Substitutions in a minibinder against a bacteriophage protein

The target was a bacteriophage protein, or possibly one domain of it, with this sequence: MEISNDILEKLKNRLHILDEESDENLIEMIVSSIVKLKNTCGEFDINSNEQARELVFERVRYIYNDVLEHFERNFAREITDLQMRLFFESSEENEETKSDV

The starting binder had this sequence: SSFDDMRAIVRAGYSGLSPELQARVDAYLDGILDYLEEHDPDDVTVDDLLDVMKRVDKQYDDSKASKQLRKFKANPAQFVQRILNFRRIMKRNQ

Co-folded model of the target and the binder:
């Protein structure tokens, strides 16, 4: 999974990080958070889905501050909102899932 | 109440869908949340909530169900699992 420089820069601005020494670690945190939230909520494109991107960034912030164990509790409402939106969007888009096979 | 909050959040996920689907999912959601209000969510299973949905379905004639509704009914387990997980987290936050 490749993370655009735009996504990395938006994250760094949110975290107030000015140097480049953390970039590799931040990219790993972004990737792991995208994977986790896709597994939890369904498929999304971080470049176009602002709601999902906000949750990815918040999860990275929790990793960065060593408080990840609190993320799901604190964002339960936002996670469920995304889960339901993606669930119903996926249901509408899968018109070709009914093959005779 | 926390159940009113849960209902509002879940409903936002399907508020843009057809009136038929919204009405049916509203009925499922109401039945599910009523069940979760009267049972410890740590003792509730996905199958319990799927049974609630089956009981709701008895009130309807699905011979004319839309494509959207049929697609939803073909894969309801994620819907109930996500609500159950949400309820369990909300219980822990109290």
């Amino acid at each position: 999974m490749e993370i655009s420089n735009d996504i990395l820069e938006k994250l760094k601005n949110r975290l107030h990080i000015l140097d480049e020494e953390s970039d590799e670690n931040l990219i790993e945190m972004i990737v792991s958070s995208i994977v986790k939230l896709k597994n939890t909520c369904g498929e999304f494109d971080i470049n176009s889905n602002e709601q999902a991107r906000e949750l990815v960034f918040e999860r990275v912030r929790y990793i960065y501050n060593d408080v990840l164990e609190h993320f799901e509790r604190n964002f339960a409402r936002e996670i469920t909102d995304l889960q339901m939106r993606l669930f119903f969007e996926s249901s509408e888009e899968n018109e070709e899932t009914k093959s005779d096979v | 109440s926390s159940f009113d909050d849960m209902r509002a959040i879940v409903r936002a996920g399907y508020s843009g869908l057809s009136p038929e689907l919204q009405a049916r999912v509203d009925a499922y959601l109401d039945g599910i949340l009523d069940y979760l209000e009267e049972h410890d969510p740590d003792d509730v299973t996905v199958d319990d909530l799927l049974d609630v949905m089956k009981r709701v379905d008895k009130q309807y004639d699905d011979s004319k169900a839309s494509k959207q509704l049929r697609k939803f009914k073909a894969n309801p387990a994620q819907f109930v699992q996500r609500i159950l997980n949400f309820r369990r987290i909300m219980k822990r936050n109290q």

Every structure and binding outcome described here was predicted by computation, and none was measured.

The first variant of the binder combined p.Leu17Lys, p.Phe86Tyr and p.Ile89Gln, and was predicted to strengthen binding. In a binder loop, Leu17 had rested against target Phe88 and Glu92; lysine gave up the former but formed a salt bridge with the latter. On binder helix 5, Tyr86 covered target Ala76, Arg77 and Thr80 as phenylalanine had, while Gln89 only grazed Ala76, where isoleucine had packed. The new charge pair was a plausible, unisolated source of the gain. This variant became the incumbent, the design on which further substitutions were made.

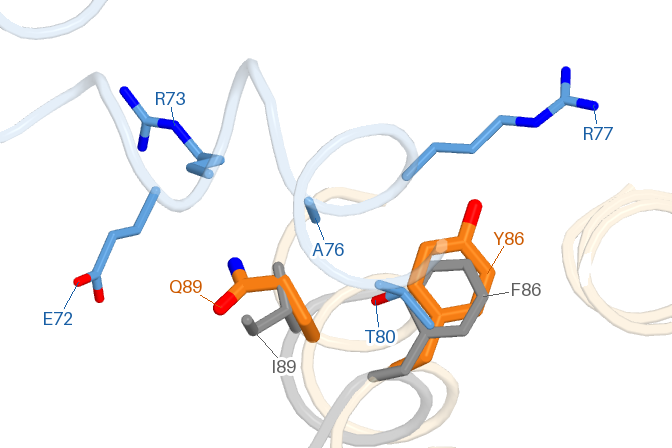
The p.Phe86Tyr and p.Ile89Gln substitutions, with old side chains gray, new ones orange, and target residues including Ala76, Arg77 and Thr80 blue. Each close-up shows one of several predicted models, with close polar atoms joined by dashes; a bond that most other predictions lack is treated as absent in the text.

Together, p.Asp5Gln, p.Arg82Trp and p.Met90Val were predicted to impair binding severely. In the incumbent, Asp5 on helix 1 formed a salt bridge with target Arg77, Arg82 on helix 5 hydrogen-bonded to the backbone of target Gln83, and Met90 was peripheral. The variant could not be placed reliably on the target, so lost charge and added bulk remained only possible causes.

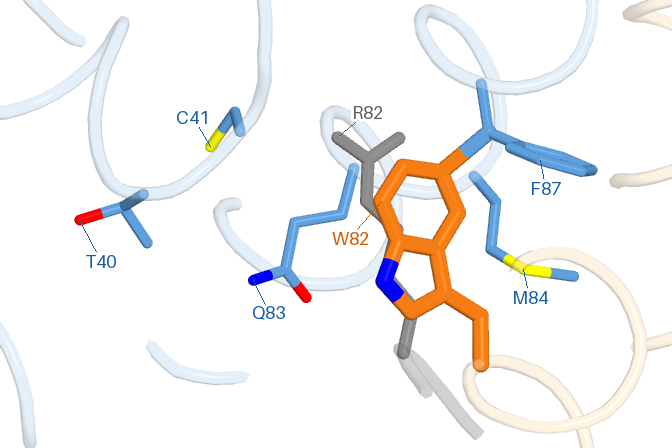
The p.Arg82Trp substitution with target Gln83, Met84 and Phe87.

With p.Ala8Asp, p.Tyr14Ile and p.Lys71Arg, the design was about as likely to bind as the incumbent, by the model. On binder helix 1, Asp8 gained a salt bridge with target Arg77, and Ile14 preserved tyrosine's contact with target Phe88. On helix 4, Arg71 exchanged lysine's hydrogen bond to the backbone of target Ser91 for packing against Glu95. Gains and losses may have cancelled, and the substitutions were not kept.

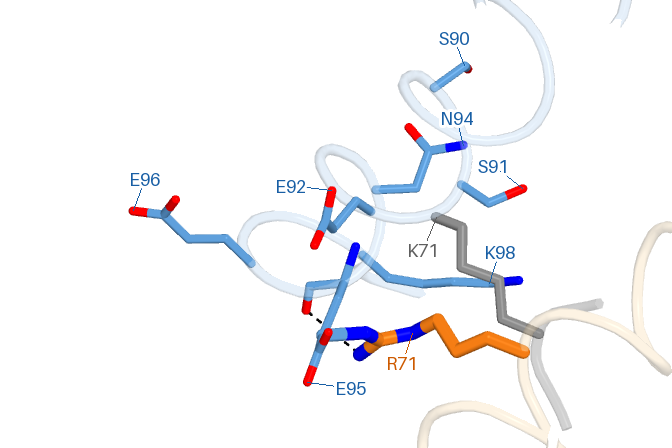
The p.Lys71Arg substitution with target Ser91, Asn94 and Glu95.

The combination of p.Val10Met, p.Tyr86Ile and p.Asn93Asp was expected to hurt greatly. Binder Val10 had lain against target Met84, Tyr86 across target Ala76, Arg77 and Thr80, and Asn93 against target Arg73, with a hydrogen bond to its backbone. No dependable complex emerged. A branched isoleucine may have been a poor replacement for the broad ring, though its effect was not separated from the others.

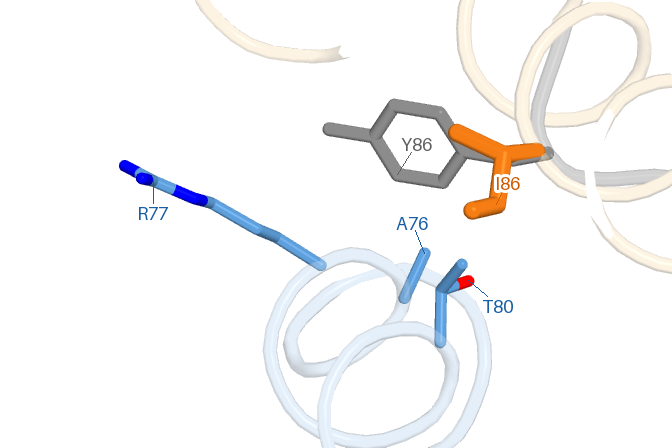
The p.Tyr86Ile substitution, overlaid on the incumbent's pose, with target Ala76, Arg77 and Thr80.

A variant carrying p.Met6Arg, p.Ala12Lys and p.Asn93His was far less likely to bind, by the model. Binder Met6 had only brushed target Thr80 and Met84, as Ala12 had Asp81 and Arg85, while Asn93 had hydrogen-bonded to target Arg73. The new contacts were uncertain, but extra positive charge on helix 1 may have sat badly near the target's arginines.

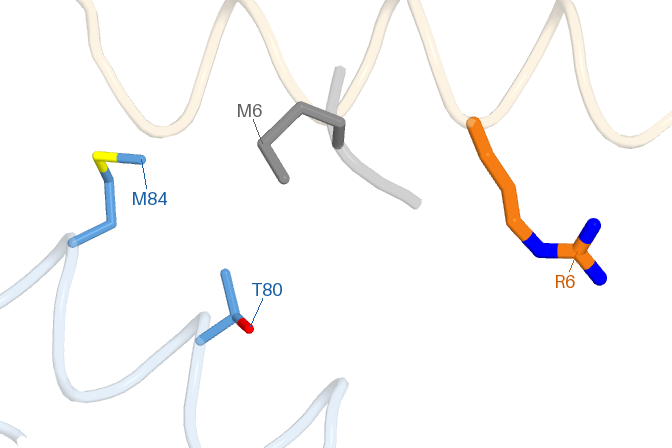
The p.Met6Arg substitution, overlaid on the incumbent's pose, with target Thr80 and Met84.

Introducing p.Ile9Leu, p.Lys67Phe and p.Arg82Gln was predicted to weaken binding. Binder Leu9 still met target Arg77, Thr80 and Asp81 but lost isoleucine's contact with Met84, suggesting that side-chain branching mattered here. Binder Gln82 retained the hydrogen bond to target Gln83 without arginine's charge, and position 67 stayed marginal, skimming target Asn94 instead of Glu95.

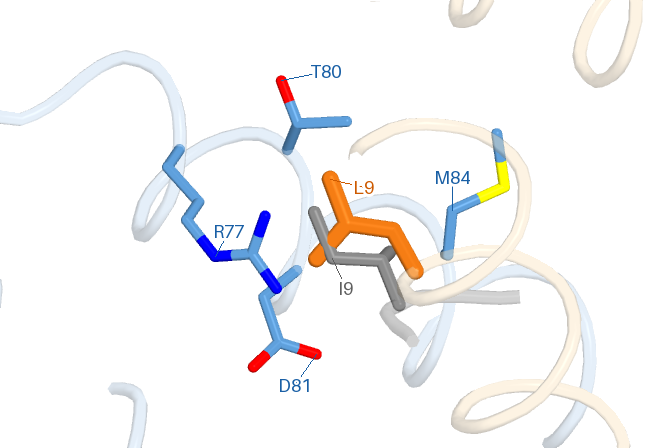
The p.Ile9Leu substitution with target Arg77, Thr80, Asp81 and Met84.

The helix 5 substitutions p.Gln78Tyr, p.Phe79Val and p.Arg82Tyr were predicted to weaken binding sharply. Binder Gln78 and Phe79 had both leaned on target Phe87, with Phe79 also reaching Met84, and Arg82 had held target Gln83. The variant found no convincing position. Shrinking a central hydrophobic residue while placing rings on either side may have spoiled the fit.

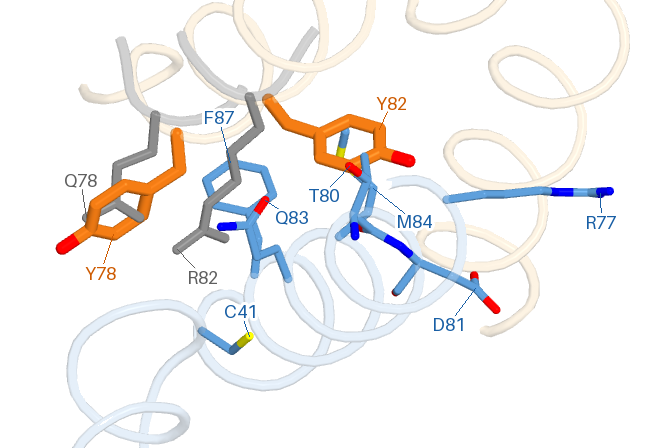
The p.Arg82Tyr and p.Gln78Tyr substitutions, overlaid on the incumbent's pose, with target Gln83, Met84 and Phe87.

By the model, p.Val25Lys, p.Lys71Ser and p.Tyr86Ile made the design much less likely to bind. Val25, on binder helix 2, had touched target Phe88, a nonpolar setting where lysine's charge would probably be costly. The binder also lost the lysine that reached target Ser91 and, again, the ring at position 86. With its placement unresolved, these explanations stayed tentative.

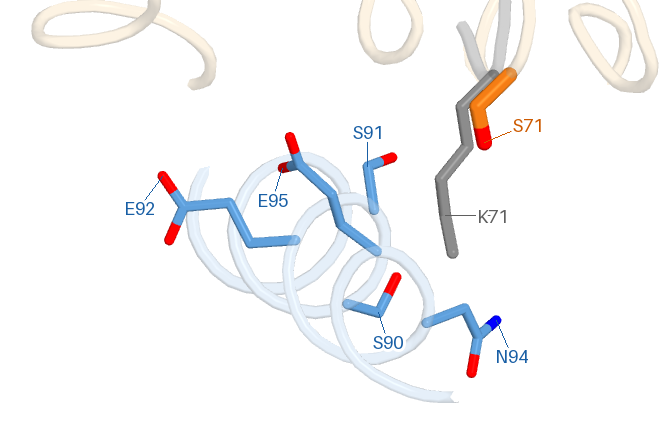
The p.Lys71Ser substitution, overlaid on the incumbent's pose, with target Ser91, Asn94 and Glu95.

Next came p.Ile9Met, p.Arg82Phe and p.Tyr86Thr, which were expected to hurt badly. Binder Ile9 and Tyr86 had converged on target Arg77 and Thr80 from separate helices, next to the contact between binder Arg82 and target Gln83. Altering them all may have undone that shared packing, although no trustworthy arrangement was available to show it.

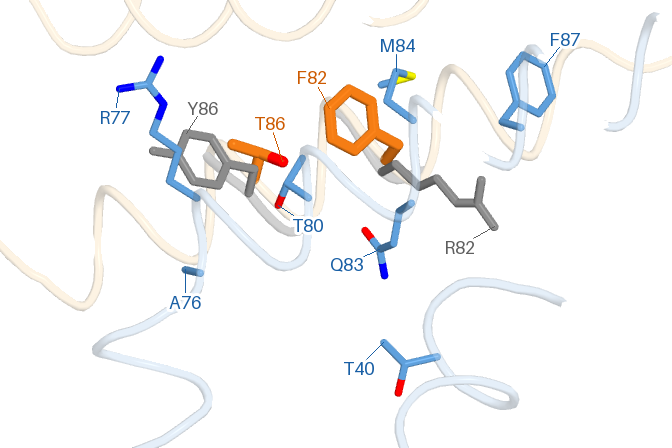
The p.Arg82Phe and p.Tyr86Thr substitutions, overlaid on the incumbent's pose, with target Arg77, Thr80 and Gln83.

The set p.Tyr14Ile, p.Lys71Arg and p.Tyr86Phe was predicted to leave binding essentially unchanged. Binder Ile14 stayed on target Phe88, Arg71 kept the hydrogen bond to target Ser91 while adding contact with Asn94, and Phe86 covered the same patch as tyrosine. This suggested that the hydroxyl at position 86 was dispensable when the ring remained. The incumbent was retained.

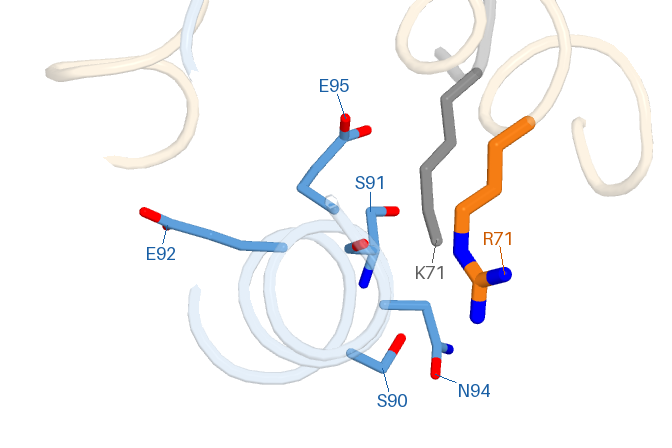
The p.Lys71Arg substitution with target Ser91, Glu92 and Asn94.

Combining p.Ile9Glu, p.Lys17Met and p.Phe79Leu was predicted to impair binding heavily. Only the old contacts offered clues, as the new complex was poorly defined. Glutamate at binder position 9 would bring a like charge beside target Asp81, methionine at 17 could not form the salt bridge with target Glu92, and leucine at 79 would offer less surface to target Met84 and Phe87.

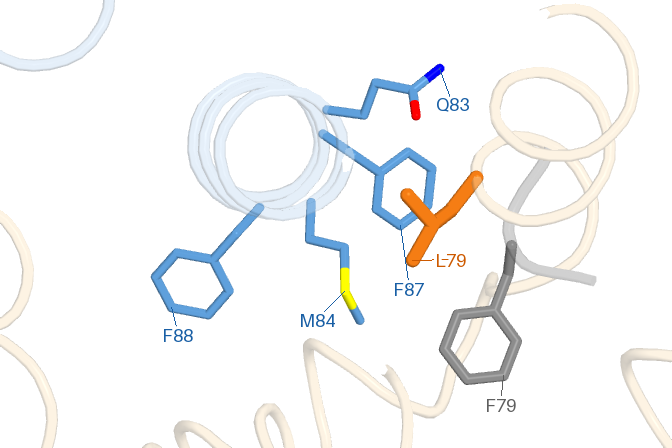
The p.Phe79Leu substitution with target Met84, Phe87 and Phe88.

The variant with p.Gly13Tyr, p.Tyr86Ala and p.Asn93Lys was far less likely to bind, by the model, and had no settled orientation. Binder Gly13 had lain at the edge of target Phe88, where tyrosine may not have had room. Alanine removed most of the side chain at binder position 86, and Lys93 put a positive charge where asparagine had met target Arg73.

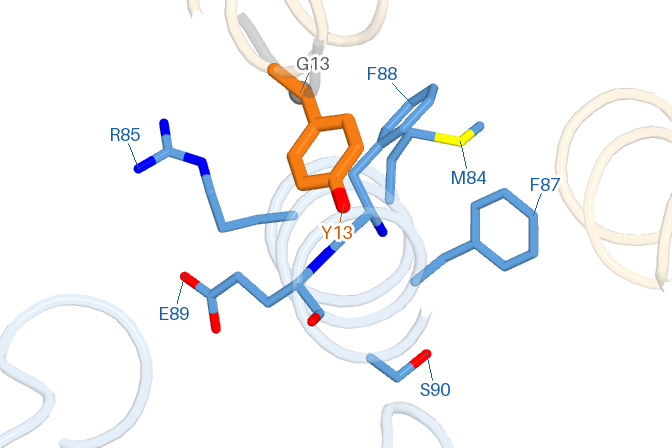
The p.Gly13Tyr substitution, overlaid on the incumbent's pose, with target Met84, Arg85 and Phe88.

Taken together, p.Tyr14Asn, p.Tyr86Ser and p.Asn93Tyr were predicted to weaken binding greatly. The binder adopted a different pose. Its residue 14 left target Phe88 and scarcely reached Arg85, residue 93 left target Arg73 for a faint contact with Glu69, and Ser86 hydrogen-bonded to target Gln83, away from the patch tyrosine had covered. Replacing both rings with small polar groups probably removed packing that supported the original orientation.

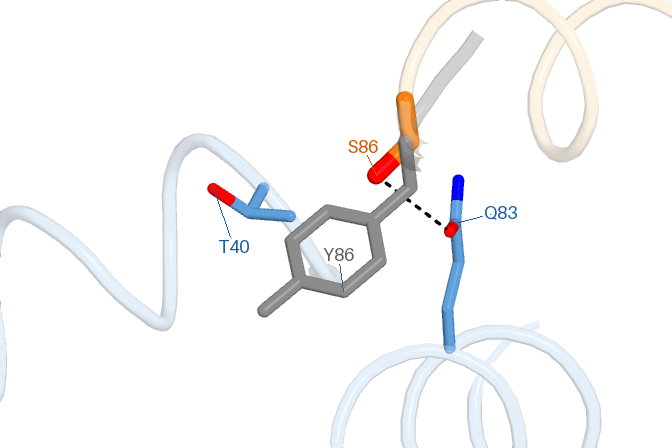
The p.Tyr86Ser substitution, with the old binder overlaid on the new pose, beside target Thr40 and Gln83.

The substitutions p.Asp5Glu, p.Gln78Leu and p.Asn93Asp were expected to hurt. Binder Glu5 maintained the salt bridge with target Arg77, and Leu78 remained on target Phe87, but Asp93 lost the hydrogen bond to the backbone of target Arg73, possibly because aspartate lacks asparagine's side-chain donor. Binder Ile9 also parted from target Met84. New contacts, including those of binder Arg82 with target Thr40 and Cys41, apparently did not compensate.

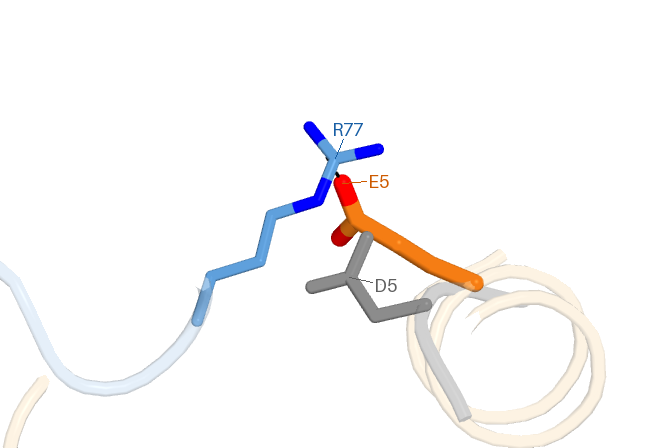
The p.Asp5Glu substitution with target Arg77.

A variant bearing p.Tyr14Phe, p.Lys17Glu and p.Tyr86Phe was much less likely to bind, by the model, and its contacts could not be assigned with confidence. The binder's tyrosines, which had faced target Phe88 and the patch around Arg77, lost only hydroxyls that had earlier seemed expendable. Suspicion therefore fell on binder position 17, where charge reversal would turn attraction to target Glu92 into repulsion.

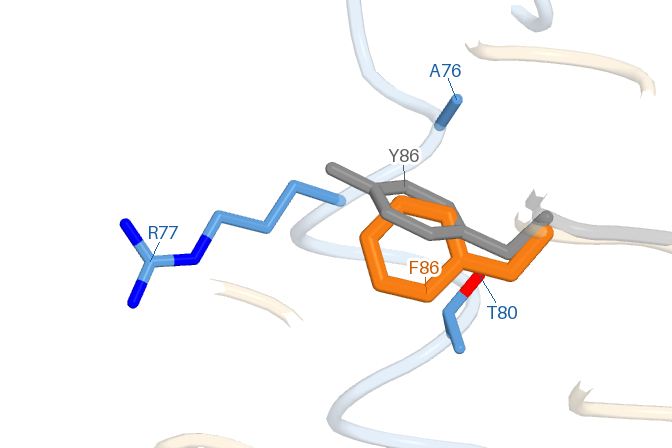
The p.Tyr86Phe substitution, overlaid on the incumbent's pose, with target Ala76, Arg77 and Thr80.

In combination, p.Gly13Tyr, p.Gln78Ile and p.Arg82Ser were predicted to impair binding severely. No reliable geometry resulted. Tyrosine at binder position 13 may again have crowded target Phe88, isoleucine changed the shape facing target Phe87, and serine was probably too short to reproduce arginine's contact with target Gln83.

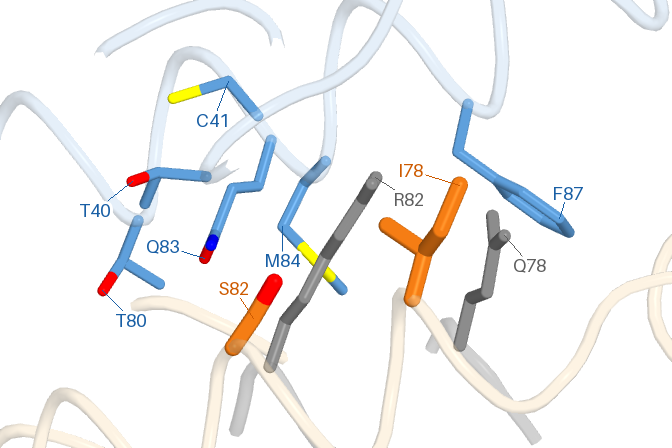
The p.Arg82Ser and p.Gln78Ile substitutions with target Gln83, Met84 and Phe87.

The set p.Ala12Gly, p.Asn75His and p.Arg82Ile was predicted to improve binding. Binder Ile82 surrendered arginine's hydrogen bond but packed against target Met84 and Phe87 as well as Gln83. Binder Gly12 and the loop residue His75, like their predecessors, only grazed target Arg85 and Phe87, respectively. A compact hydrophobic group meeting a nonpolar patch was the likeliest explanation, though it was not tested alone. This variant became the incumbent.

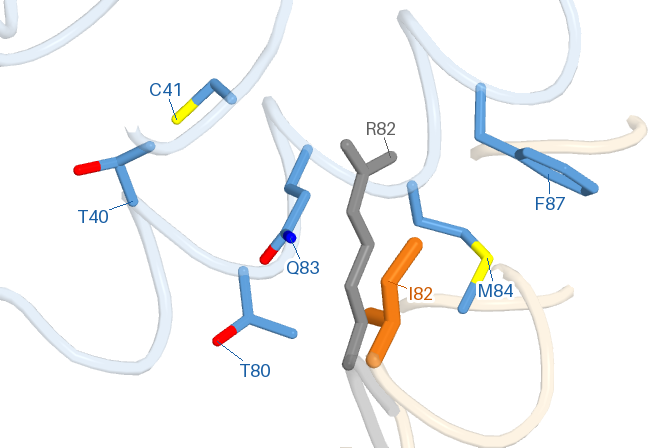
The p.Arg82Ile substitution with target Gln83, Met84 and Phe87.

On that background, p.Met6Ala, p.Gly12Ala and p.Gln68Glu were expected neither to help nor to hurt appreciably. Binder residue 6 lost its faint contacts with target Thr80 and Met84, residue 12 still brushed target Arg85, and residue 68 on helix 4 had no lasting partner before or after. Binder Lys17 gained a hydrogen bond to the backbone of target Phe88 without evident benefit, and the incumbent stood.

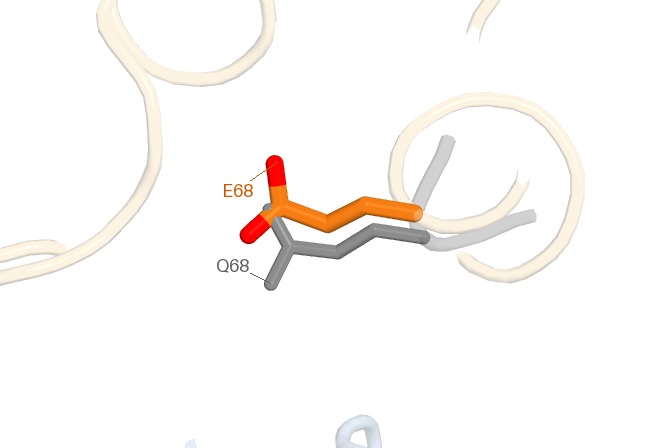
The p.Gln68Glu substitution, with no target residue near enough to be drawn.

The best design overall carried p.Ala12Gly, p.Leu17Lys, p.Asn75His, p.Arg82Ile, p.Phe86Tyr and p.Ile89Gln. By the model, it was far more likely to bind than the starting binder, and its interface was predicted with confidence.

Its sequence was: SSFDDMRAIVRGGYSGKSPELQARVDAYLDGILDYLEEHDPDDVTVDDLLDVMKRVDKQYDDSKASKQLRKFKAHPAQFVQIILNYRRQMKRNQ

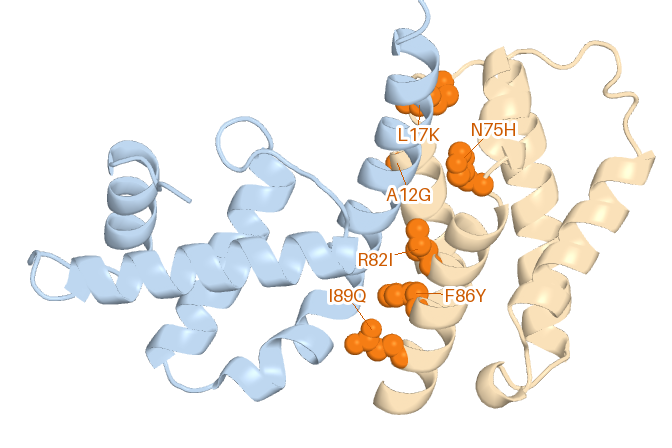
The whole final complex, with the target pale blue, the binder pale orange, and side chains that differ from the start as orange spheres.

The predictions favored a binder that covered target Met84, Phe87 and Phe88 with largely hydrophobic side chains, here Ile9, Tyr14, Val25, Phe72, Phe79 and Ile82. Isoleucine also appeared acceptable at binder position 14, whereas variants with an aromatic residue, serine or glutamine at 82 all fared worse. Binder position 86 seemed to need a ring, either tyrosine or phenylalanine, over target Ala76, Arg77 and Thr80. Around this core the predictions favored complementary polar groups: an acid at binder position 5 for target Arg77, lysine at 17 for target Glu92, and asparagine at 93 against target Arg73. In the best design, Gln89 also hydrogen-bonded to the backbone of target Glu72.

The predictions disfavored variants with charge at binder positions 9 or 25, an acid at 17, a bulky residue at 13, or smaller, nonaromatic side chains at 79 and 86. Because substitutions always came in groups, each of these preferences remained an inference from the outcomes and modelled contacts taken together.